# A nanobody on a mixed site: polar loop, greasy helices, open strand

The target is a protein of the antibiotic biosynthesis monooxygenase family, from Pseudomonadota. The site poses three chemical problems side by side: a polar, partly acidic loop, helices that mix greasy side chains with charged ones, and a strand whose backbone can still hydrogen bond. A binder has to satisfy all three at once.

Everything here, structures and outcomes alike, was computed; nothing was measured in an assay.

Target sequence: MDETSPVERQLAAEAAPAVLINLLTLDGADKARFPEAWTGDARFMRRQPGIIPTQLHRAIGESPTCLNHALWESTGTFRAAFTHPEFTARLSAYPSTAVASLHLFQQVAANGICAG

Starting nanobody sequence: QVQLQESGGGLVQAGGSLRLSCAASGRGFSYFLQGWYRQAPGKERELVATILSDGDTNYADSVRGRFTIARDNAKNTVYLQMNSLNPEDTAVYYCNALASGIGSNPYRLYWGQGTQVTVSS

The two are predicted to dock like this:
């Protein structure tokens, strides 16, 4: 039985480049605090080796969902940034209702559609 | 739902040691990152130590060399061994976990209720 999460398995794999997709959901009164918490994390992340600039997106309408999309030079550079003590210290700034759905992807080529 | 329960806090003289435990309840969860934080009166909650599911650890500079975080996967418990305690270590200690359901990707941050550590001079 595999007791590790998909993200842990992805972080152990070697892949370059890696695309991070992170959908985040907030609840109730906590919605207003998310942009501030994310901004602090983004400032840290922009200084880290291997990141290509990220963009936070808000869902259209009343949905409480946000999207963080980022390109990293490798799974290794993302792992180093994501586990950095300065980043993990910021976890206390996230509201208890925050739910994240994050995965790492590789681009693929589809002939005549996208280069990969 | 994950519930985290801290234990092992108490009163200790400076130079002493304590071992905190954080037992996680709930089956069918995967724990990506677990940690210990502390909050002294009048101060913000601050990081003490973290441990990843693969065993990688990180420590705040103020505790490096004195505190050790470890995880027992069979017991689903994270420990904080605190040695060479000084009065500045006095705080409520909280454990946390970033966890998701197995076969599910949504991660959520869970906090314990805290355990008091008091170091007398």
């Amino acid at each position: 039985m595999d007791e590790t999460s998909p993200v842990e398995r992805q972080l152990a794999a070697e892949a370059a480049p890696a695309v991070l997709i992170n959908l985040l959901t907030l609840d109730g009164a906590d919605k207003a605090r998310f942009p501030e918490a994310w901004t602090g994390d983004a400032r840290f992340m922009r200084r880290q080796p291997g990141i290509i600039p990220t963009q936070l997106h808000r869902a259209i309408g009343e949905s409480p969902t946000c999207l963080n999309h980022a390109l990293w030079e490798s799974t290794g550079t993302f792992r180093a940034a994501f586990t950095h003590p300065e980043f993990t210290a910021r976890l206390s700034a996230y509201p208890s209702t925050a739910v994240a759905s994050l995965h790492l992807f590789q681009q693929v080529a589809a002939n005549g559609i996208c280069a990969g | 739902q994950v519930q985290l329960q801290e234990s092992g806090g108490g009163l200790v003289q400076a130079g002493g040691s304590l071992r905190l435990s954080c037992a996680a309840s709930g089956r069918g969860f995967s724990y990506f990152l677990q940690g210990w934080y502390r909050q002294a009166p009048g101060k913000e909650r601050e990081l003490v130590a973290t441990i990843l599911s693969d065993g990688d650890t990180n420590y705040a500079d103020s505790v490096r060399g004195r505190f050790t975080i470890a995880r027992d996967n069979a017991k689903n418990t994270v420990y904080l061994q605190m040695n060479s305690l000084n009065p500045e270590d006095t705080a409520v200690y909280y454990c946390n976990a970033l966890a998701s359901g197995i076969g599910s990707n949504p991660y959520r941050l869970y906090w314990g209720q805290g355990t008091q550590v008091t170091v007398s001079s």

Numbering runs sequentially along each chain, so nanobody positions may differ from antibody schemes. At the start, nanobody Asp54 and Asp56 formed salt bridges with target Arg79, Phe32 packed on target Glu8, Leu11 and Phe82, and Tyr107 paired backbone to backbone with target Ala100. Each mutant below was built on the current lead and replaced it only if it ranked higher.

## The first loop and the strand at His103

The first mutant combined Ser30 to Gly in the first loop, Thr50 to Ser in the second and Asn105 to Phe in the third. It was inferior by the score, and the model found no trustworthy placement for it. In the lead, Ser30 hydrogen bonded to target Glu8 and to the backbone of Glu3 and Ser5, while Asn105 hydrogen bonded to target His103. Neither glycine nor phenylalanine has a side chain able to replace those bonds, a likely reason for the loss.

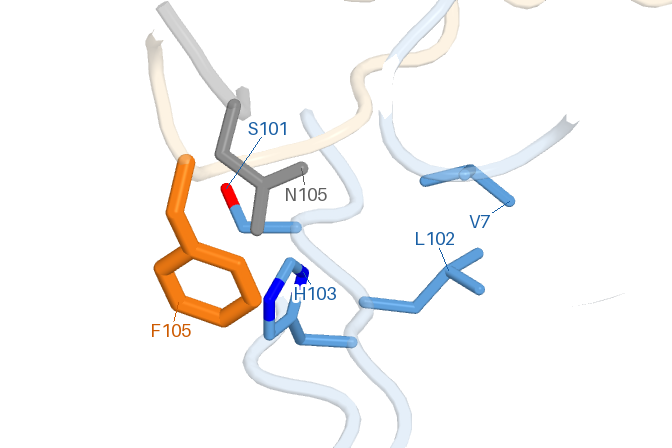
Asn105 to Phe, with target residues Val7, Ser101, Leu102 and His103. Only one of the repeated predictions is pictured each time, with dashes for its possible hydrogen bonds; a bond that most other predictions lack is treated as absent in the text.

The next mutant kept Asn105 to Phe and added Leu33 to Arg in the first loop and Ser53 to Asn in the second. It ranked far lower, again without a dependable pose. Leu33 had lain lightly against target Thr88 and Leu91, and a charged arginine probably suits that greasy spot poorly. Phe105 had now failed in two combinations, though never alone.

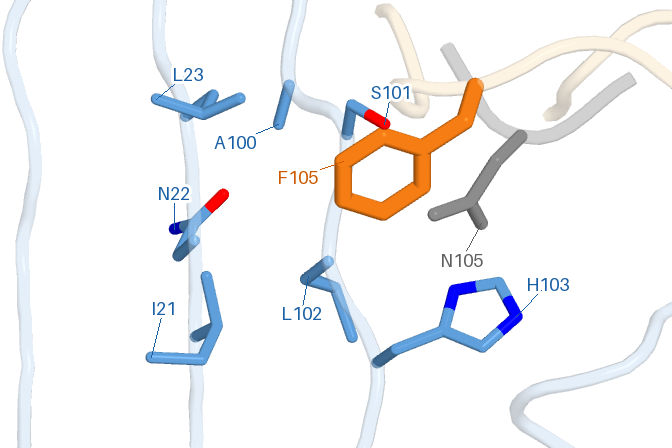
Asn105 to Phe, laid onto the earlier pose, with target residues including Ser101, Leu102 and His103.

## The third loop beside Glu3

Three conservative substitutions came next: Thr57 to Ala in the second loop, and Ser100 to Ala and Ile102 to Val in the third. Predicted affinity rose by a large margin, and all three were carried forward. Val102 now packed on target Glu3, which Ile102 had not steadily touched, and Leu33 gained packing on target Phe82. Yet Ser30 lost its contacts with Ser5, and Ser53 its hydrogen bond to Glu8. The contacts alone do not explain so large a gain.

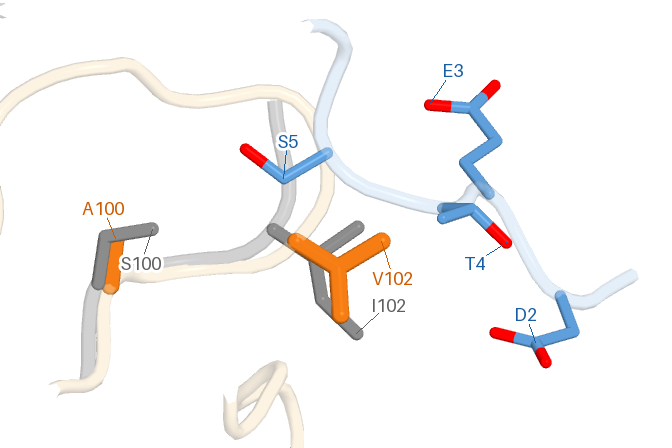
Ile102 to Val and Ser100 to Ala, with target residues Asp2, Glu3, Thr4 and Ser5.

Gln34 to Met in the first loop was then joined by Leu98 to Ala and Gly101 to Arg in the third. This mutant was predicted to be severely damaging. None of the new side chains held a steady target contact, but the nanobody shifted and Leu33 came off Phe82. The large, charged arginine may have disturbed the loop.

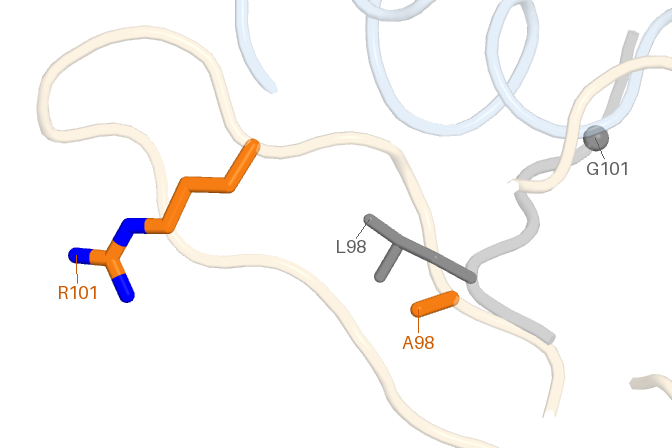
Gly101 to Arg and Leu98 to Ala, with the old binder laid onto the new pose and no target residue near enough to draw.

## Tyr107, Arg108 and the strand

Next came Leu33 to Phe, Tyr107 to Phe and Arg108 to His. The mutant was far inferior by the score. Tyr107 had hydrogen bonded to target Ser5; Phe107, lacking the hydroxyl, could not, and its backbone pairing moved from Ala100 to Leu102. His108 gave up the arginine's bond to the backbone of Ser96 for one to Ser101. The whole nanobody shifted, so the loss cannot be pinned on one position.

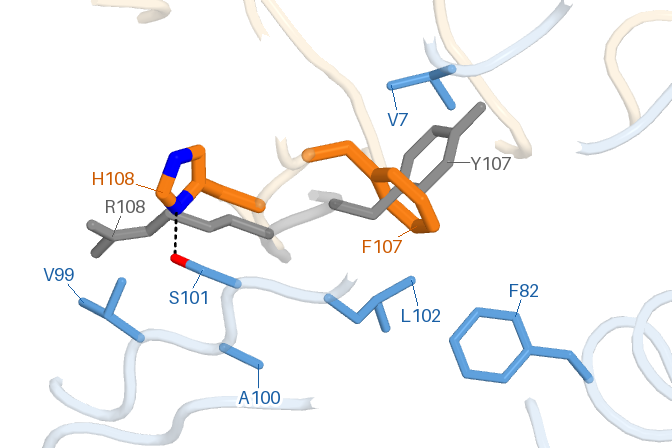
Tyr107 to Phe and Arg108 to His, with the old binder laid onto the new pose and target residues including Val7, Val99, Ala100 and Leu102.

Gln34 to Met and Leu98 to Ala then returned, this time with Phe29 to Tyr in the first loop. The trio was predicted to be advantageous, by a clear margin, and became part of the current lead. The new side chains made no steady target contact themselves. Ser30 regained Ser5 and packed on Thr4, while Tyr107 lost its hydrogen bond to Ser5 and Leu33 its hold on Phe82. With Met34 and Ala98 common to both mutants, suspicion for the earlier failure falls on Arg101, though Tyr29 also differed.

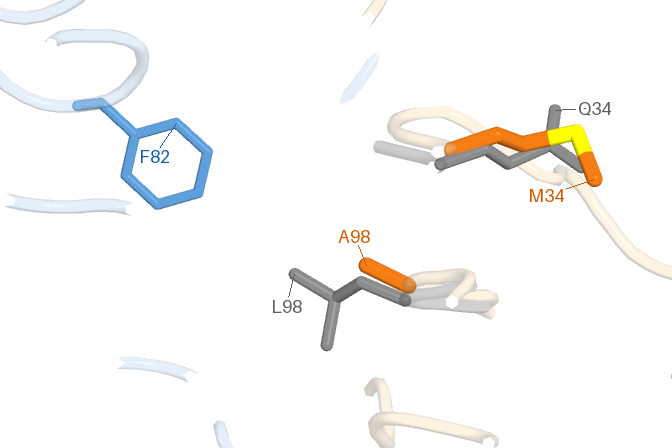
Leu98 to Ala and Gln34 to Met, with target residue Phe82.

Val102 to Ile, Pro106 to Arg and Tyr107 to Leu were then tried in the third loop. Predicted affinity fell steeply. Ile102 still packed on Glu3, Arg106 packed on target Val99, and Leu107 kept the backbone pairing with Ala100. Losses appeared elsewhere: Ser30 to Ser5, Phe32 to Val7, Thr50 to Thr88. The contacts do not show which substitution was responsible.

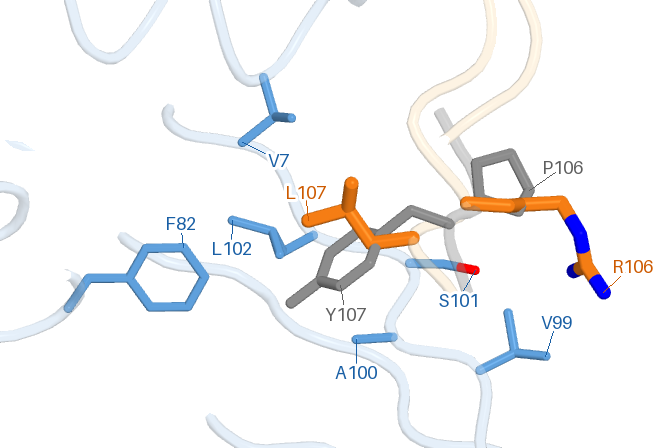
Tyr107 to Leu and Pro106 to Arg, with target residues including Val7, Val99, Ala100 and Leu102.

## Phe32, Asp54 and the helices

Phe32 to Val was combined with Thr50 to Gly and Ala100 to Leu. The mutant ranked far lower, and its pose could not be trusted. In the lead, Phe32 packed on target Val7, Glu8, Leu11 and Phe82. Valine is smaller and has no aromatic ring, so it probably filled that pocket poorly.

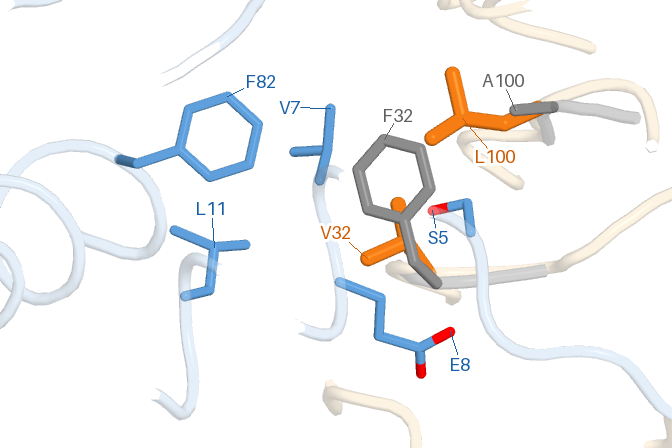
Phe32 to Val and Ala100 to Leu, with target residues Ser5, Val7, Glu8, Leu11 and Phe82.

Asp54 to Tyr in the second loop was joined by Asn105 to Gly and Tyr107 to His in the third. It proved strongly damaging by prediction. Tyr54 bonded to the backbone of target Leu11 and packed on Ala12, but the salt bridge to Arg79 was gone, and Asp56 lost its own as well. Losing a negative charge opposite arginine is the plainest likely cause, although Gly105 also gave up the hydrogen bonds of Asn105.

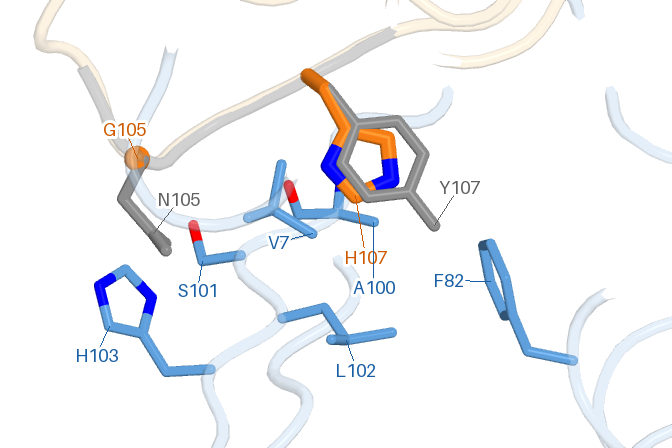
Tyr107 to His and Asn105 to Gly, with target residues including Ala100, Ser101, Leu102 and His103.

Three first-loop substitutions followed: Tyr29 back to Phe, Ser30 to Gly and Phe32 to Arg. The result was far inferior by the score, with no reliable placement. Arginine would set a positive charge among Val7, Leu11 and Phe82, an unfavorable exchange for an aromatic ring, and glycine again removed the serine's hydrogen bonds.

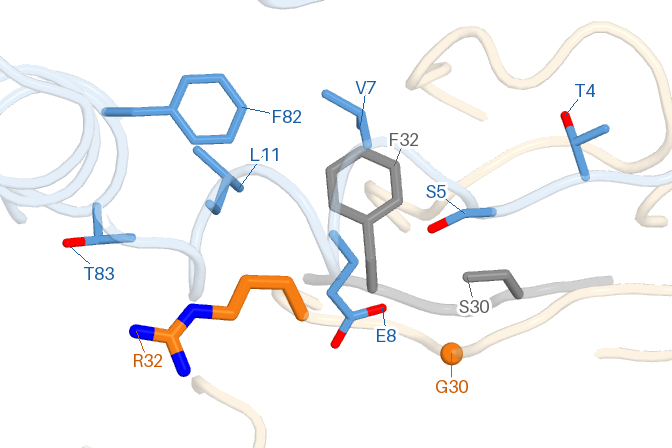
Phe32 to Arg and Ser30 to Gly, with target residues including Ser5, Val7, Glu8, Leu11 and Phe82.

## Asn105 and the second loop

Ser104 to Glu, Asn105 to Tyr and Leu109 to Phe changed the third loop together. The mutant ranked lower, though not drastically. Phe109 still packed on target Leu91. Tyr105 packed on Pro6 and His103 but lost the hydrogen bonds Asn105 had made to His103 and the backbone of Leu102, which may account for part of the drop.

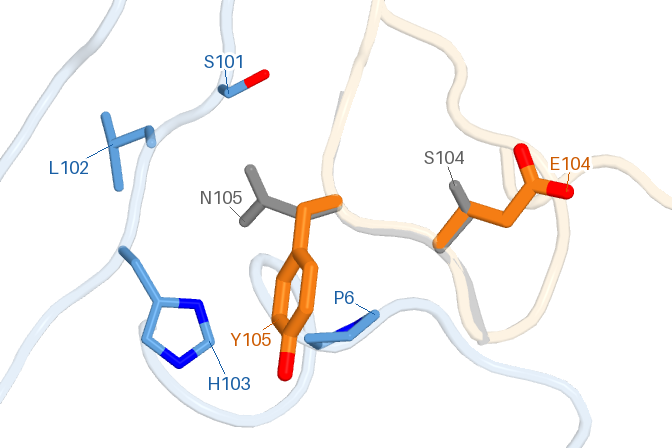
Asn105 to Tyr and Ser104 to Glu, with target residues Pro6, Ser101, Leu102 and His103.

Asn105 to Thr was tested alongside Ser53 to Leu and Asn58 to Phe in the second loop. The set was predicted to be tolerated, scoring about level with the lead, which stayed in place. Thr105, small and polar like asparagine, kept its hydrogen bond to His103 and its packing on Ser101. Leu53 packed on Glu8 instead of hydrogen bonding to it, and Phe58 kept Thr83 but lost Pro85.

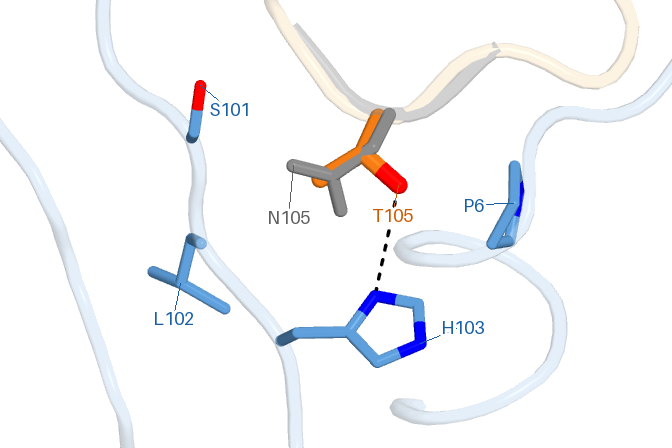
Asn105 to Thr, with target residues Pro6, Ser101, Leu102 and His103.

Thr50 to Ile, Ser53 to His and Tyr59 to Arg altered the second loop. Predicted affinity fell, by a moderate step. Locally little seemed wrong: Ile50 packed on both Thr83 and Thr88, and His53 kept the hydrogen bond to Glu8. Asn58 lost Thr83 and Ser30 its bond to Ser5, but the contacts leave the drop largely unexplained.

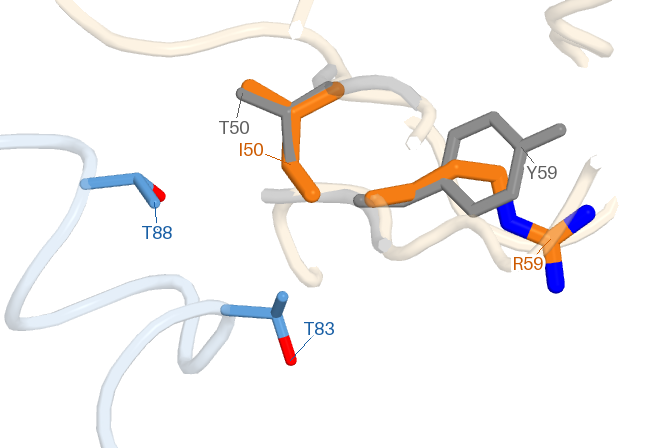
Thr50 to Ile and Tyr59 to Arg, with target residues Thr83 and Thr88.

Asp54 to Leu was paired with Tyr107 to Lys and Arg108 to Asn. The mutant ranked far lower and had no dependable pose. Uncharged Leu54 could not form a salt bridge with Arg79, a probable contributor. Arg108, which had bonded to the backbone of Ser96 and Thr97, was replaced at the same time.

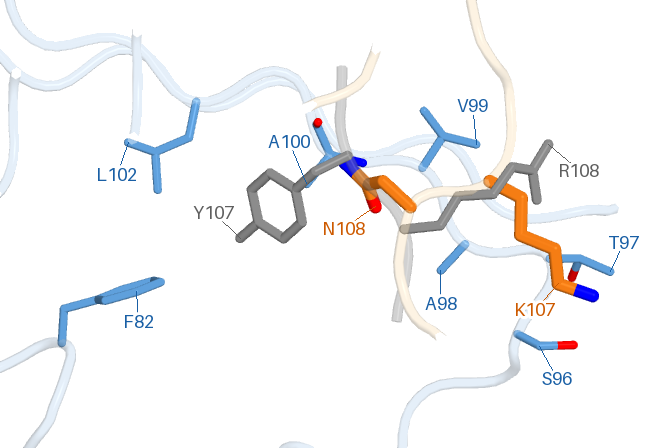
Tyr107 to Lys and Arg108 to Asn, laid onto the earlier pose, with target residues including Ser96, Thr97, Val99 and Ala100.

Thr50 to Asn and Leu52 to Tyr in the second loop came with Leu109 to Gln in the third. This was predicted to be heavily damaging, and the model could not place the nanobody with confidence. Leu109 had packed on target Leu91, where polar glutamine is probably a poorer partner.

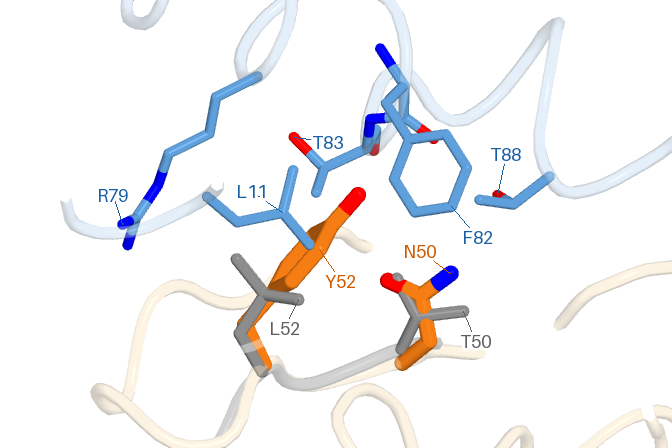
Leu52 to Tyr and Thr50 to Asn, laid onto the earlier pose, with target residues including Arg79, Phe82, Thr83 and Thr88.

## The third loop from Asn105 to Leu109

Asn105 to Asp, Pro106 to Gly and Tyr107 to Met altered three neighbors. The mutant was far inferior by the score. Asp105 packed on His103 without the former hydrogen bonds, and Met107 packed on Val7 and Phe82 but no longer paired with the backbone of Ala100. Loss of that pairing is a reasonable suspect.

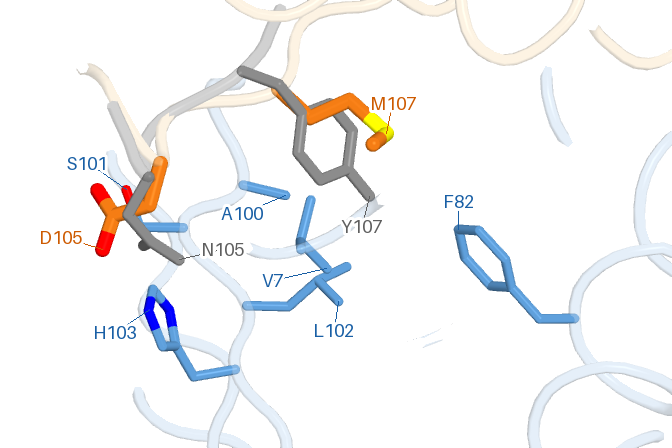
Tyr107 to Met and Asn105 to Asp, with target residues including Val7, Phe82, Ala100 and His103.

Phe32 to Tyr was combined with Tyr59 to Leu and Leu109 to Met. Predicted affinity fell sharply, and no pose was reliable. Tyrosine keeps the ring but adds a polar hydroxyl, perhaps unwelcome among Val7, Leu11 and Phe82.

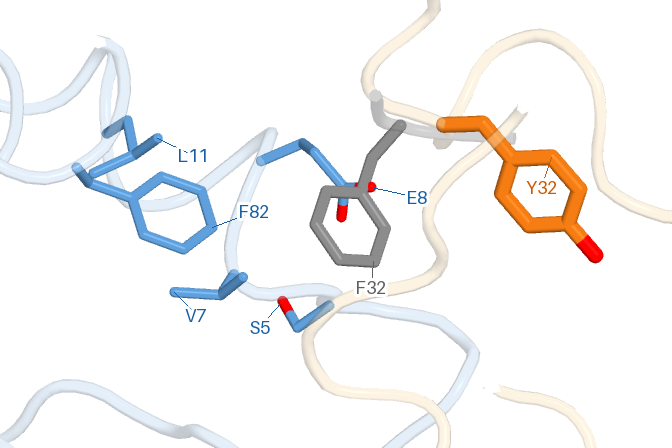
Phe32 to Tyr, with target residues Ser5, Val7, Glu8, Leu11 and Phe82.

Pro106 to Gly, Arg108 to Ile and Leu109 to Ile were then made together. They ranked far lower, once more without a trustworthy placement. Isoleucine has no polar group with which to replace Arg108's bonds to the backbone of Ser96 and Thr97, a likely weakness.

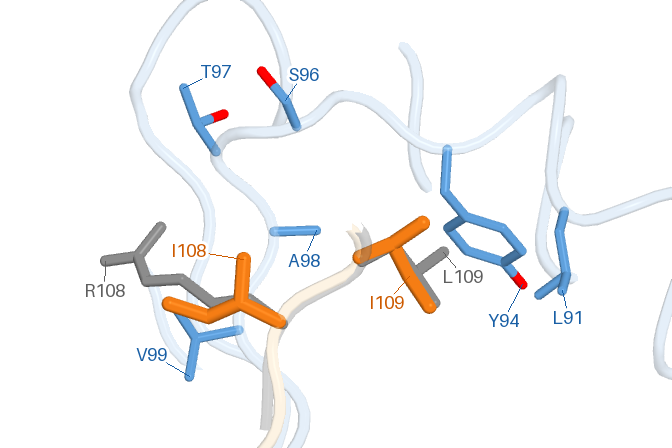
Arg108 to Ile and Leu109 to Ile, with target residues including Leu91, Ser96, Thr97 and Val99.

## The whole interface

The best design overall was the mutant that added Phe29 to Tyr, Gln34 to Met and Leu98 to Ala to the earlier Thr57 to Ala, Ser100 to Ala and Ile102 to Val. It ranked far above the start, and its modelled interface carries moderate confidence.

Final nanobody sequence: QVQLQESGGGLVQAGGSLRLSCAASGRGYSYFLMGWYRQAPGKERELVATILSDGDANYADSVRGRFTIARDNAKNTVYLQMNSLNPEDTAVYYCNAAAAGVGSNPYRLYWGQGTQVTVSS

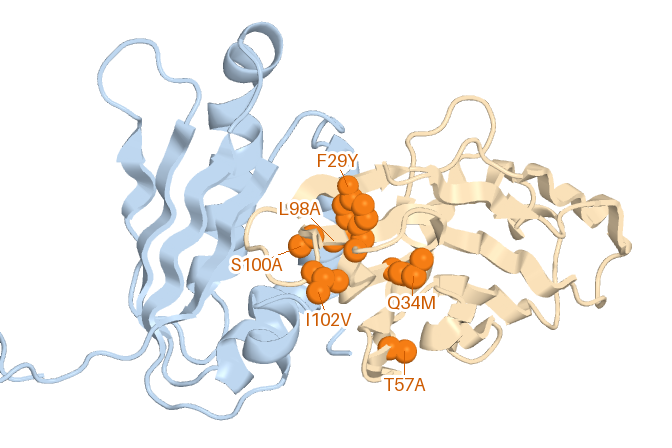
The whole final complex, target pale blue and binder pale orange, with side chains that differ from the start as orange spheres.

## What this target wants from a binder

Substitutions were always tested in groups, so these lessons are what the predictions favor, not proven single effects.

Against target Val7, Leu11 and Phe82, they favor phenylalanine at position 32; valine, arginine and tyrosine all sat in far poorer mutants. Facing Arg79, they favor an acid at position 54, with Asp56 beside it; tyrosine and leucine both accompanied large losses. Ser30 suits the polar loop around Ser5 and Glu8, and glycine there should be avoided.

Along the strand, position 105 calls for a small polar side chain that can hydrogen bond to His103. Asparagine served best and threonine was tolerated in company, but phenylalanine, tyrosine, glycine and aspartate were not. Tyr107, Arg108 and Leu109 are best kept: every mutant that changed one ranked lower, most by a wide margin. Arg108 reaches the strand's neighboring backbone, and Leu109 covers Leu91.

The second loop gave a mixed picture. Leu53 and Phe58 were tolerated together, while every change at Thr50 came in a mutant that ranked lower. Finally, the gains came with modest substitutions, several of them away from direct contact, and for reasons the contacts only partly reveal. Bulk or charge added to the third loop, as with Leu100 or Arg101, is best avoided.